# Side-chain swaps in a minibinder against tetratricopeptide repeat protein 32

The target is tetratricopeptide repeat protein 32 from Ostreidae, possibly a single domain of it.

Target sequence: MNLFIILGNRERSEKLALAFNNRGFLKYKAVDFDGAITDYTESLKLNTSSCITYYNRGTVLYRLSKFDDAIMDMKKALSLDPSFEPAQTGLRCAQQDRENKLKRGW

Starting minibinder: MDEEELLRILLEIARLILERFRRDGDDEDTDIVDRAIDVGIRLLRSDDEDRISRLFQLIGFVFRLYFRFFGDDPDFFLYSAE

A model of the two together, with the target as the first chain:
Amino acid sequence: MNLFIILGNRERSEKLALAFNNRGFLKYKAVDFDGAITDYTESLKLNTSSCITYYNRGTVLYRLSKFDDAIMDMKKALSLDPSFEPAQTGLRCAQQDRENKLKRGW
Amino acid sequence: MDEEELLRILLEIARLILERFRRDGDDEDTDIVDRAIDVGIRLLRSDDEDRISRLFQLIGFVFRLYFRFFGDDPDFFLYSAE
């Protein structure tokens, strides 16, 4: 893994987006789900085309049972990289669990 | 400054990793990470022209220990590979 960041004015926002995503991931591993979502969201404000960050935020939303939001993020990740298998799996799981929740909400 | 915000975030990342090592890691690797963070803080306060580059190298080392020890998939981290 390469965490080297080249600092420049224009590229600074891209490197800051990387830092937010990485902090969000570590917060997720520490079970700080709200903090992770906040950091992923800040990352996406700075880099709107990060497949991995959309997937990461979708994963946390799925863990919070926010299935509509998770589906949206997983679909965005797949629109950026259709071959990204973790997002394919995440989308299926979120769709299935949303359907199961709707059936039981009766 | 943007540079200070980035460095603050990188140091917080290292501290989050240290917390994981204190909970789930062995004493030797935890001590290594703790010492690395201490060095990083001193680099930030120094007048060293290369302090930013050295801090990134130090944090990269801490990330490599994290992935090696805990086995998390590094593909979920964004990094400058371009």

All structures described here, and every gain, loss or tie in binding, are computational estimates rather than measurements.

## The first helix and the tail

The first variant combines E12→Y, D75→V and F77→N. In the starting design, which is the initial incumbent, E12 forms a salt bridge with target R23, while D75 and F77, in the C-terminal tail, only graze target I52 and N22. The swaps likely disfavor complex formation strongly and are dropped. No reliable pose emerges. Losing the charge pair may contribute, but its effect cannot be separated from the tail changes.

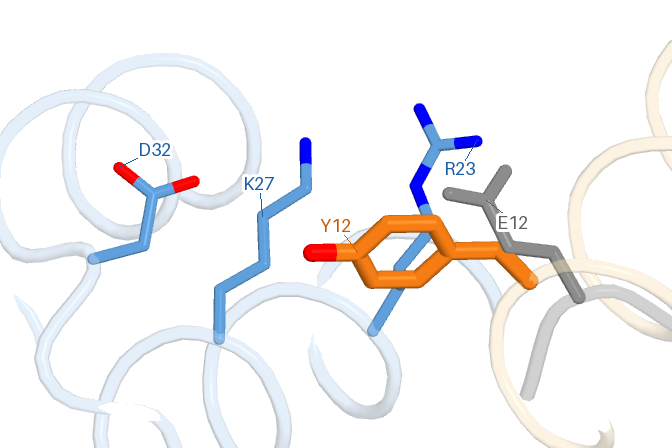
Binder E12→Y near target R23, K27 and D32, with the old side chain in gray, the new one in orange and target residues in blue. Each close-up shows one of several predicted models, with close polar atoms joined by dashes; the discussion ignores those that don't recur across predictions.

The swaps I13→A and L18→R both fall in the binder's first helix, where I13 rests against target R23 and L26, and binder L18 has no stable partner. When introduced, they are predicted to improve binding, and this variant becomes the incumbent. A13 retains only the R23 contact, and R18 stays clear of the target. A smaller residue at 13 may let the helix settle more comfortably, though either swap could be responsible.

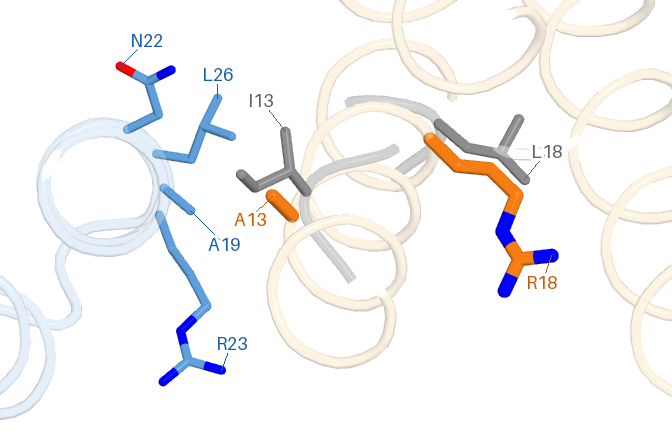
Binder I13→A and L18→R, with target A19, N22, R23 and L26.

S53→V, in the third helix, is paired with D72→K in the tail; neither old residue holds a steady contact in the incumbent. The predicted affinity comes out behind, so both are discarded. The new residues find no partners, the binder shifts, and its L78 loses target L18. Position 72 paired with target K29 in the starting design, so lysine there may be repelled, but the contacts offer no direct explanation.

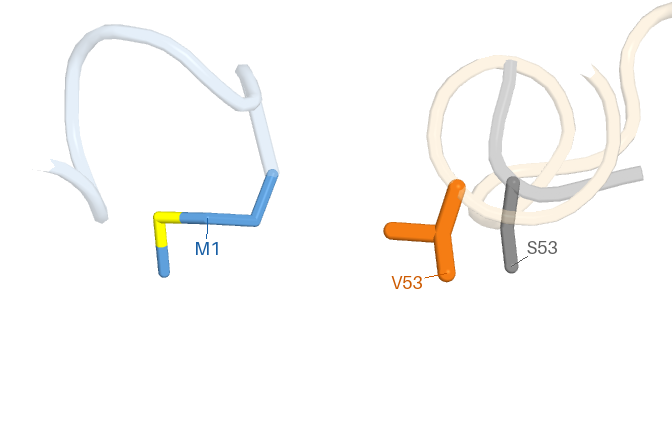
Binder S53→V, with target M1.

L16→V and Y66→E alter two binder residues, in the first and third helices, that both lean on target L26. With the incumbent as reference, the computed result is far worse, and the pair is rejected. The complex has no dependable geometry. Shortening one side chain and charging the other plausibly strips L26 of its nonpolar cover.

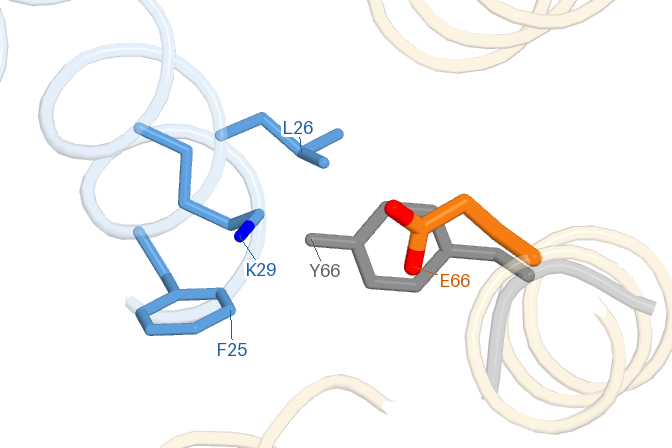
Binder Y66→E, with target F25, L26 and K29.

F76→I and F77→K replace adjacent tail aromatics that have no persistent contacts at this stage. Against the target, this form is predicted to perform worse than the incumbent and is set aside. In a shifted pose, I76 meets target F25, Y28, N56 and T59, while K77 lies against Y55 and makes a backbone hydrogen bond to N56. Binder L78 loses target L18, however, so the new contacts may come at the expense of a better overall placement.

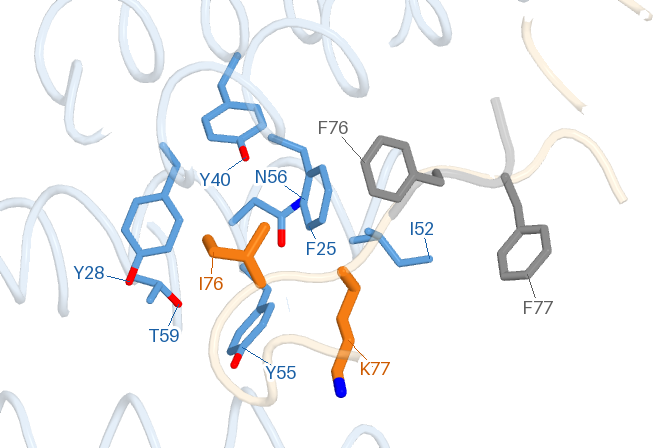
Binder F76→I and F77→K, with the old binder laid onto the new pose, near target F25, Y28, Y55, N56 and T59.

The next variant carries E3→P, E5→K and Y79→F. Of the old residues, only E5 reaches the target, brushing its L16 and F20. The swaps likely leave complex formation essentially unaffected, and the incumbent stands. None of the new side chains engages the target, although binder M1 now touches target R12. These positions seem peripheral in this pose.

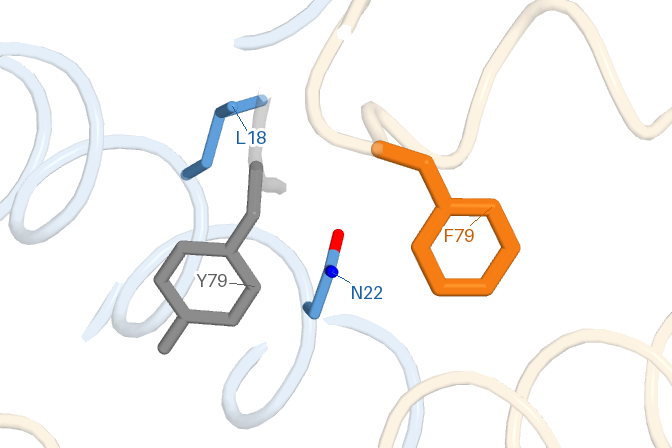
Binder Y79→F, with the old binder laid onto the new pose, near target L18 and N22.

I9→V accompanies Y79→E and S80→F. Binder I9 sits against target L16, A19, F20 and R23, whereas the two tail residues have no regular partners. In this binder, the swaps are expected to improve binding, and all three are carried forward. V9 keeps A19, F20 and R23, and binder E5 now rests on target L16. E79 skims target L18, while F80 lies against target K15 and L18. Both the trimmed helix and the added aromatic surface could help.

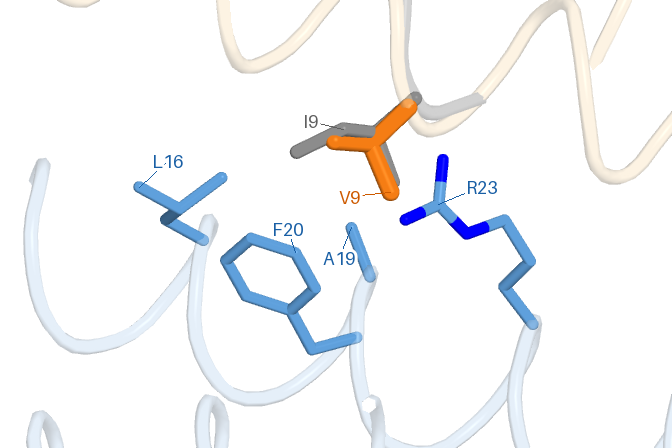
Binder I9→V, with target L16, A19, F20 and R23.

## Around target F25 and L26

D75→E and F77→L change a residue that grazes target I52 and one that now covers target N22, F25 and L26. The modelled affinity falls behind the incumbent's, and neither swap is retained. The pose moves, bringing E75 onto F25 and leaving L77 with N22 alone. Leucine may be a poor substitute for the broad ring on this largely hydrophobic patch.

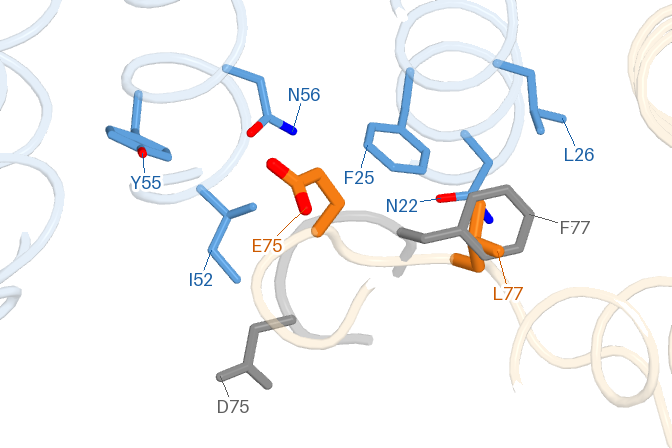
Binder F77→L and D75→E, with target N22, F25, L26, I52, Y55 and N56.

L10→F and A13→G act on first-helix residues that contact target A19 and R23, respectively. The prediction is much worse than for the incumbent, which stays. F10 reaches target L18 as well as A19, but G13 makes only glancing contact with R23 and L26. Glycine tends to destabilize helices, and the larger ring at 10 could also disturb the fit.

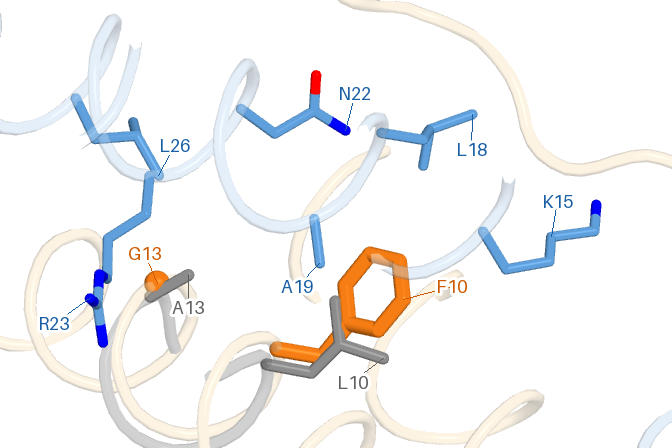
Binder L10→F and A13→G, with target L18, A19, R23 and L26.

A13→F is combined with F76→K. Binder A13 touches target R23, while F76 now nestles among target F25, Y55, F84 and P86, with backbone hydrogen bonds to N21 and N56. This form is predicted to perform far worse than the incumbent and is abandoned. No trustworthy placement is found. Phenylalanine may crowd a site suited to alanine, while lysine brings a charge into aromatic surroundings.

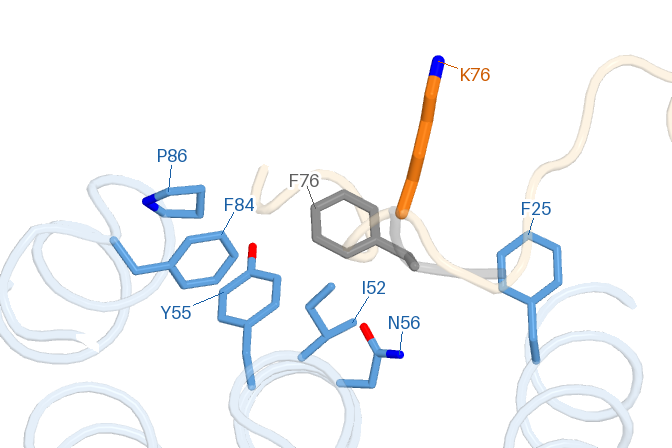
Binder F76→K, with target F25, Y55, N56, F84 and P86.

The following variant pairs L16→K with D72→Y. Binder L16 lies along target L26 and K27, and D72 has a marginal contact with target K29. The pair likely disfavors complex formation severely and is not kept. The binder's position is left uncertain. Lysine at 16 would put a positive charge beside K27 and weaken the nonpolar contact with L26, although the tyrosine may share the blame.

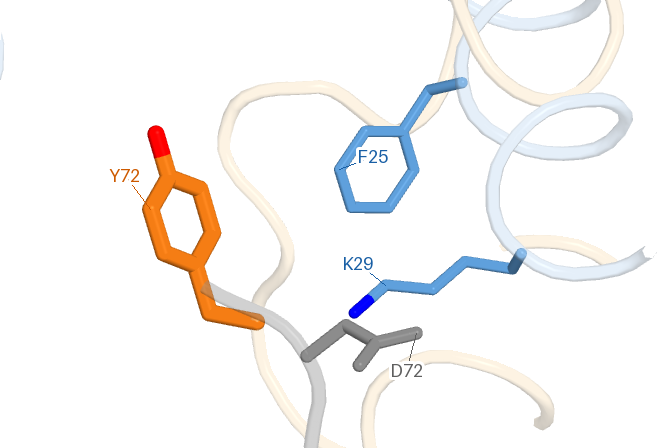
Binder D72→Y, with the variant laid onto the earlier design's pose, near target F25 and K29.

## The tail and the edges of the helical face

V62→A changes a third-helix residue with no steady target contact, and L78→Q changes one that touches target L18 and makes a backbone hydrogen bond to N22. Together they are predicted to improve binding, giving a new incumbent. Neither new residue holds onto the target, but the tail lies differently: F80 is released, and F77 sits among target Y55, T59, Y62, M74, T89, G90 and C93. Removing the leucine anchor may free the tail to reach this pocket, though V62→A could also contribute.

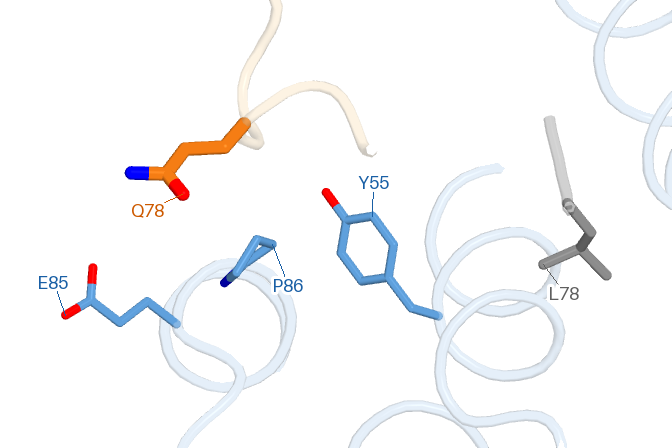
Binder L78→Q, with the old binder laid onto the new pose, near target Y55, E85 and P86.

E3→D and A81→L lie near opposite ends of the binder, where neither old residue has a lasting contact. The predicted affinity comes out about even, and the incumbent is retained. D3 gains a salt bridge with target R12, while L81 remains unengaged. A charge pair at the edge of an interface often adds little, because water competes for both partners.

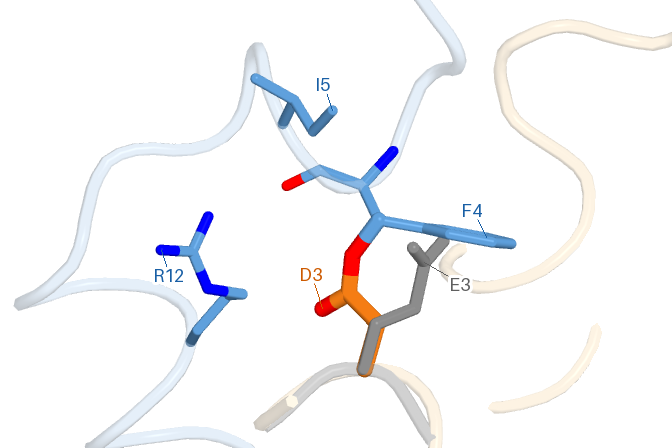
Binder E3→D, with target F4, I5 and R12.

E5→K, L16→F and F80→Y are introduced together. E5 contacts target L16 and F20, binder L16 contacts target L26, and F80 has no partner. The computed outcome is far worse than the incumbent's, so all are discarded. K5 preserves its contacts, F16 adds target K27, Y80 reaches target L18, and binder F76 gains target Y55. These additions do not explain the loss. Since E5→K appeared in an earlier neutral variant, the ring at 16 is a reasonable suspect, though an unproven one.

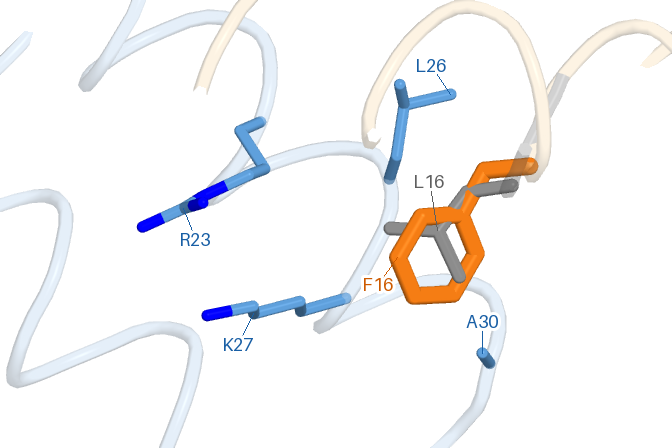
Binder L16→F, with target R23, L26, K27 and A30.

Another variant joins E12→Q, F63→H and F77→L. Binder E12 rests on target R23, F63 spans target N22, F25 and L26, and F77 occupies its pocket. This form is expected to perform much worse than the incumbent and is rejected. Q12 hydrogen-bonds to R23, but H63 keeps only N22. In the shifted pose, L77 moves to target F25, Y28, N56 and T59, and binder F76 gains target Y55, while F70 loses its backbone hydrogen bond to target K29. Weakening two aromatic anchors at once is a plausible cause.

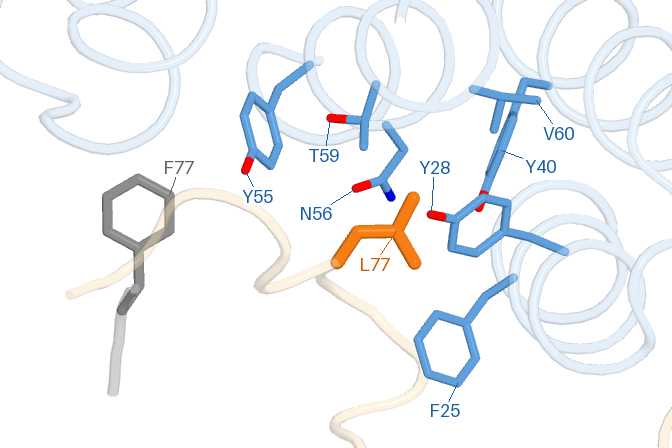
Binder F77→L, with the old binder laid onto the new pose, near target F25, Y28, Y55, N56 and T59.

D34→S, in the second helix, is paired with A81→L; neither old residue engages the target. The combination likely disfavors complex formation heavily and is dropped. Both positions remain out of contact, yet binder F56 loses target L18 and F70 loses its bond to target K29. Because A81→L was tolerated alongside E3→D, suspicion falls on D34→S, perhaps acting through the binder's own fold.

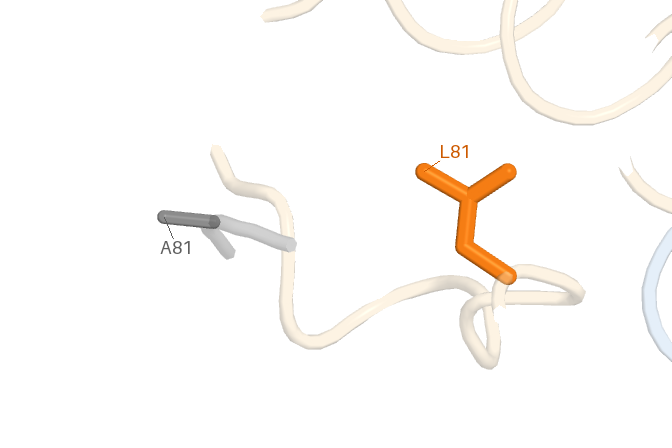
Binder A81→L, with the old binder laid onto the new pose and no target residue close enough to draw.

G71→I and D75→Q alter a tail glycine that brushes target F25 and an aspartate now salt-bridged to target R63. The swaps are predicted to impair binding, and the incumbent remains. I71 meets target F25 and K29, and Q75 meets Y55, but the pose shifts and binder Y66 and F70 both lose K29. The missing salt bridge and a stiffer start to the tail may each matter.

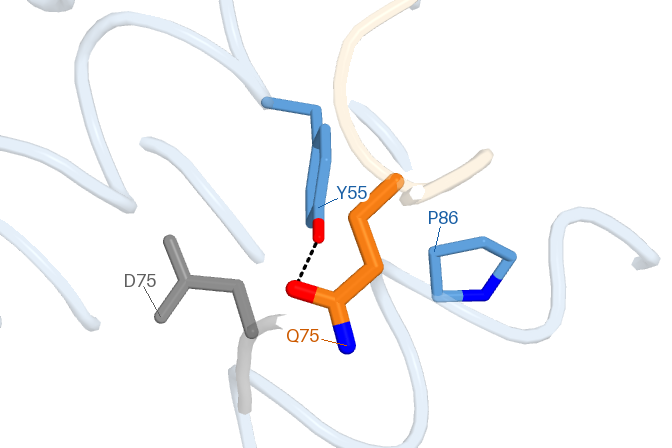
Binder D75→Q, with the old binder laid onto the new pose, near target Y55 and P86.

## The assembled interface

The best design overall carries I9→V, I13→A, L18→R, V62→A, L78→Q, Y79→E and S80→F. It is predicted to bind far better than the starting design, with a confidently modelled interface.

Final minibinder: MDEEELLRVLLEAARLIRERFRRDGDDEDTDIVDRAIDVGIRLLRSDDEDRISRLFQLIGFAFRLYFRFFGDDPDFFQEFAE

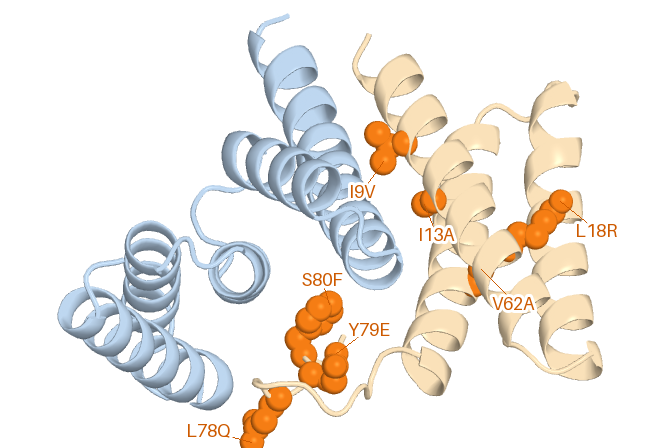
The final complex, with the target in pale blue, the binder in pale orange and side chains that differ from the start as orange spheres.

Because every variant combines swaps, single-position preferences remain inferences. The predictions favor nonpolar cover along the target's helix from K15 to K29. Binder L6, V9 and F56 serve the stretch from target K15 to F20, while binder L16, I17, F63, Y66 and F67 cover target F25 and L26. Small side chains suit binder positions 9 and 13, and leucine suits 16. Polar contacts border this surface: binder E12 lies against target R23, S53 hydrogen-bonds to target K15, and the F70 backbone and D73 engage target K29.

In the tail, the predictions favor an aspartate at 75 opposite target R63, phenylalanine at 76 against target Y62 and R63, and phenylalanine at 77 in the pocket running from target Y55 to C93, with a polar residue at 78. They argue against glycine or a bulky ring at 13, against replacing binder L16 or D34, and against making the contacting aromatics smaller or polar. They also give little reason to pursue extra contacts that displace the existing pose.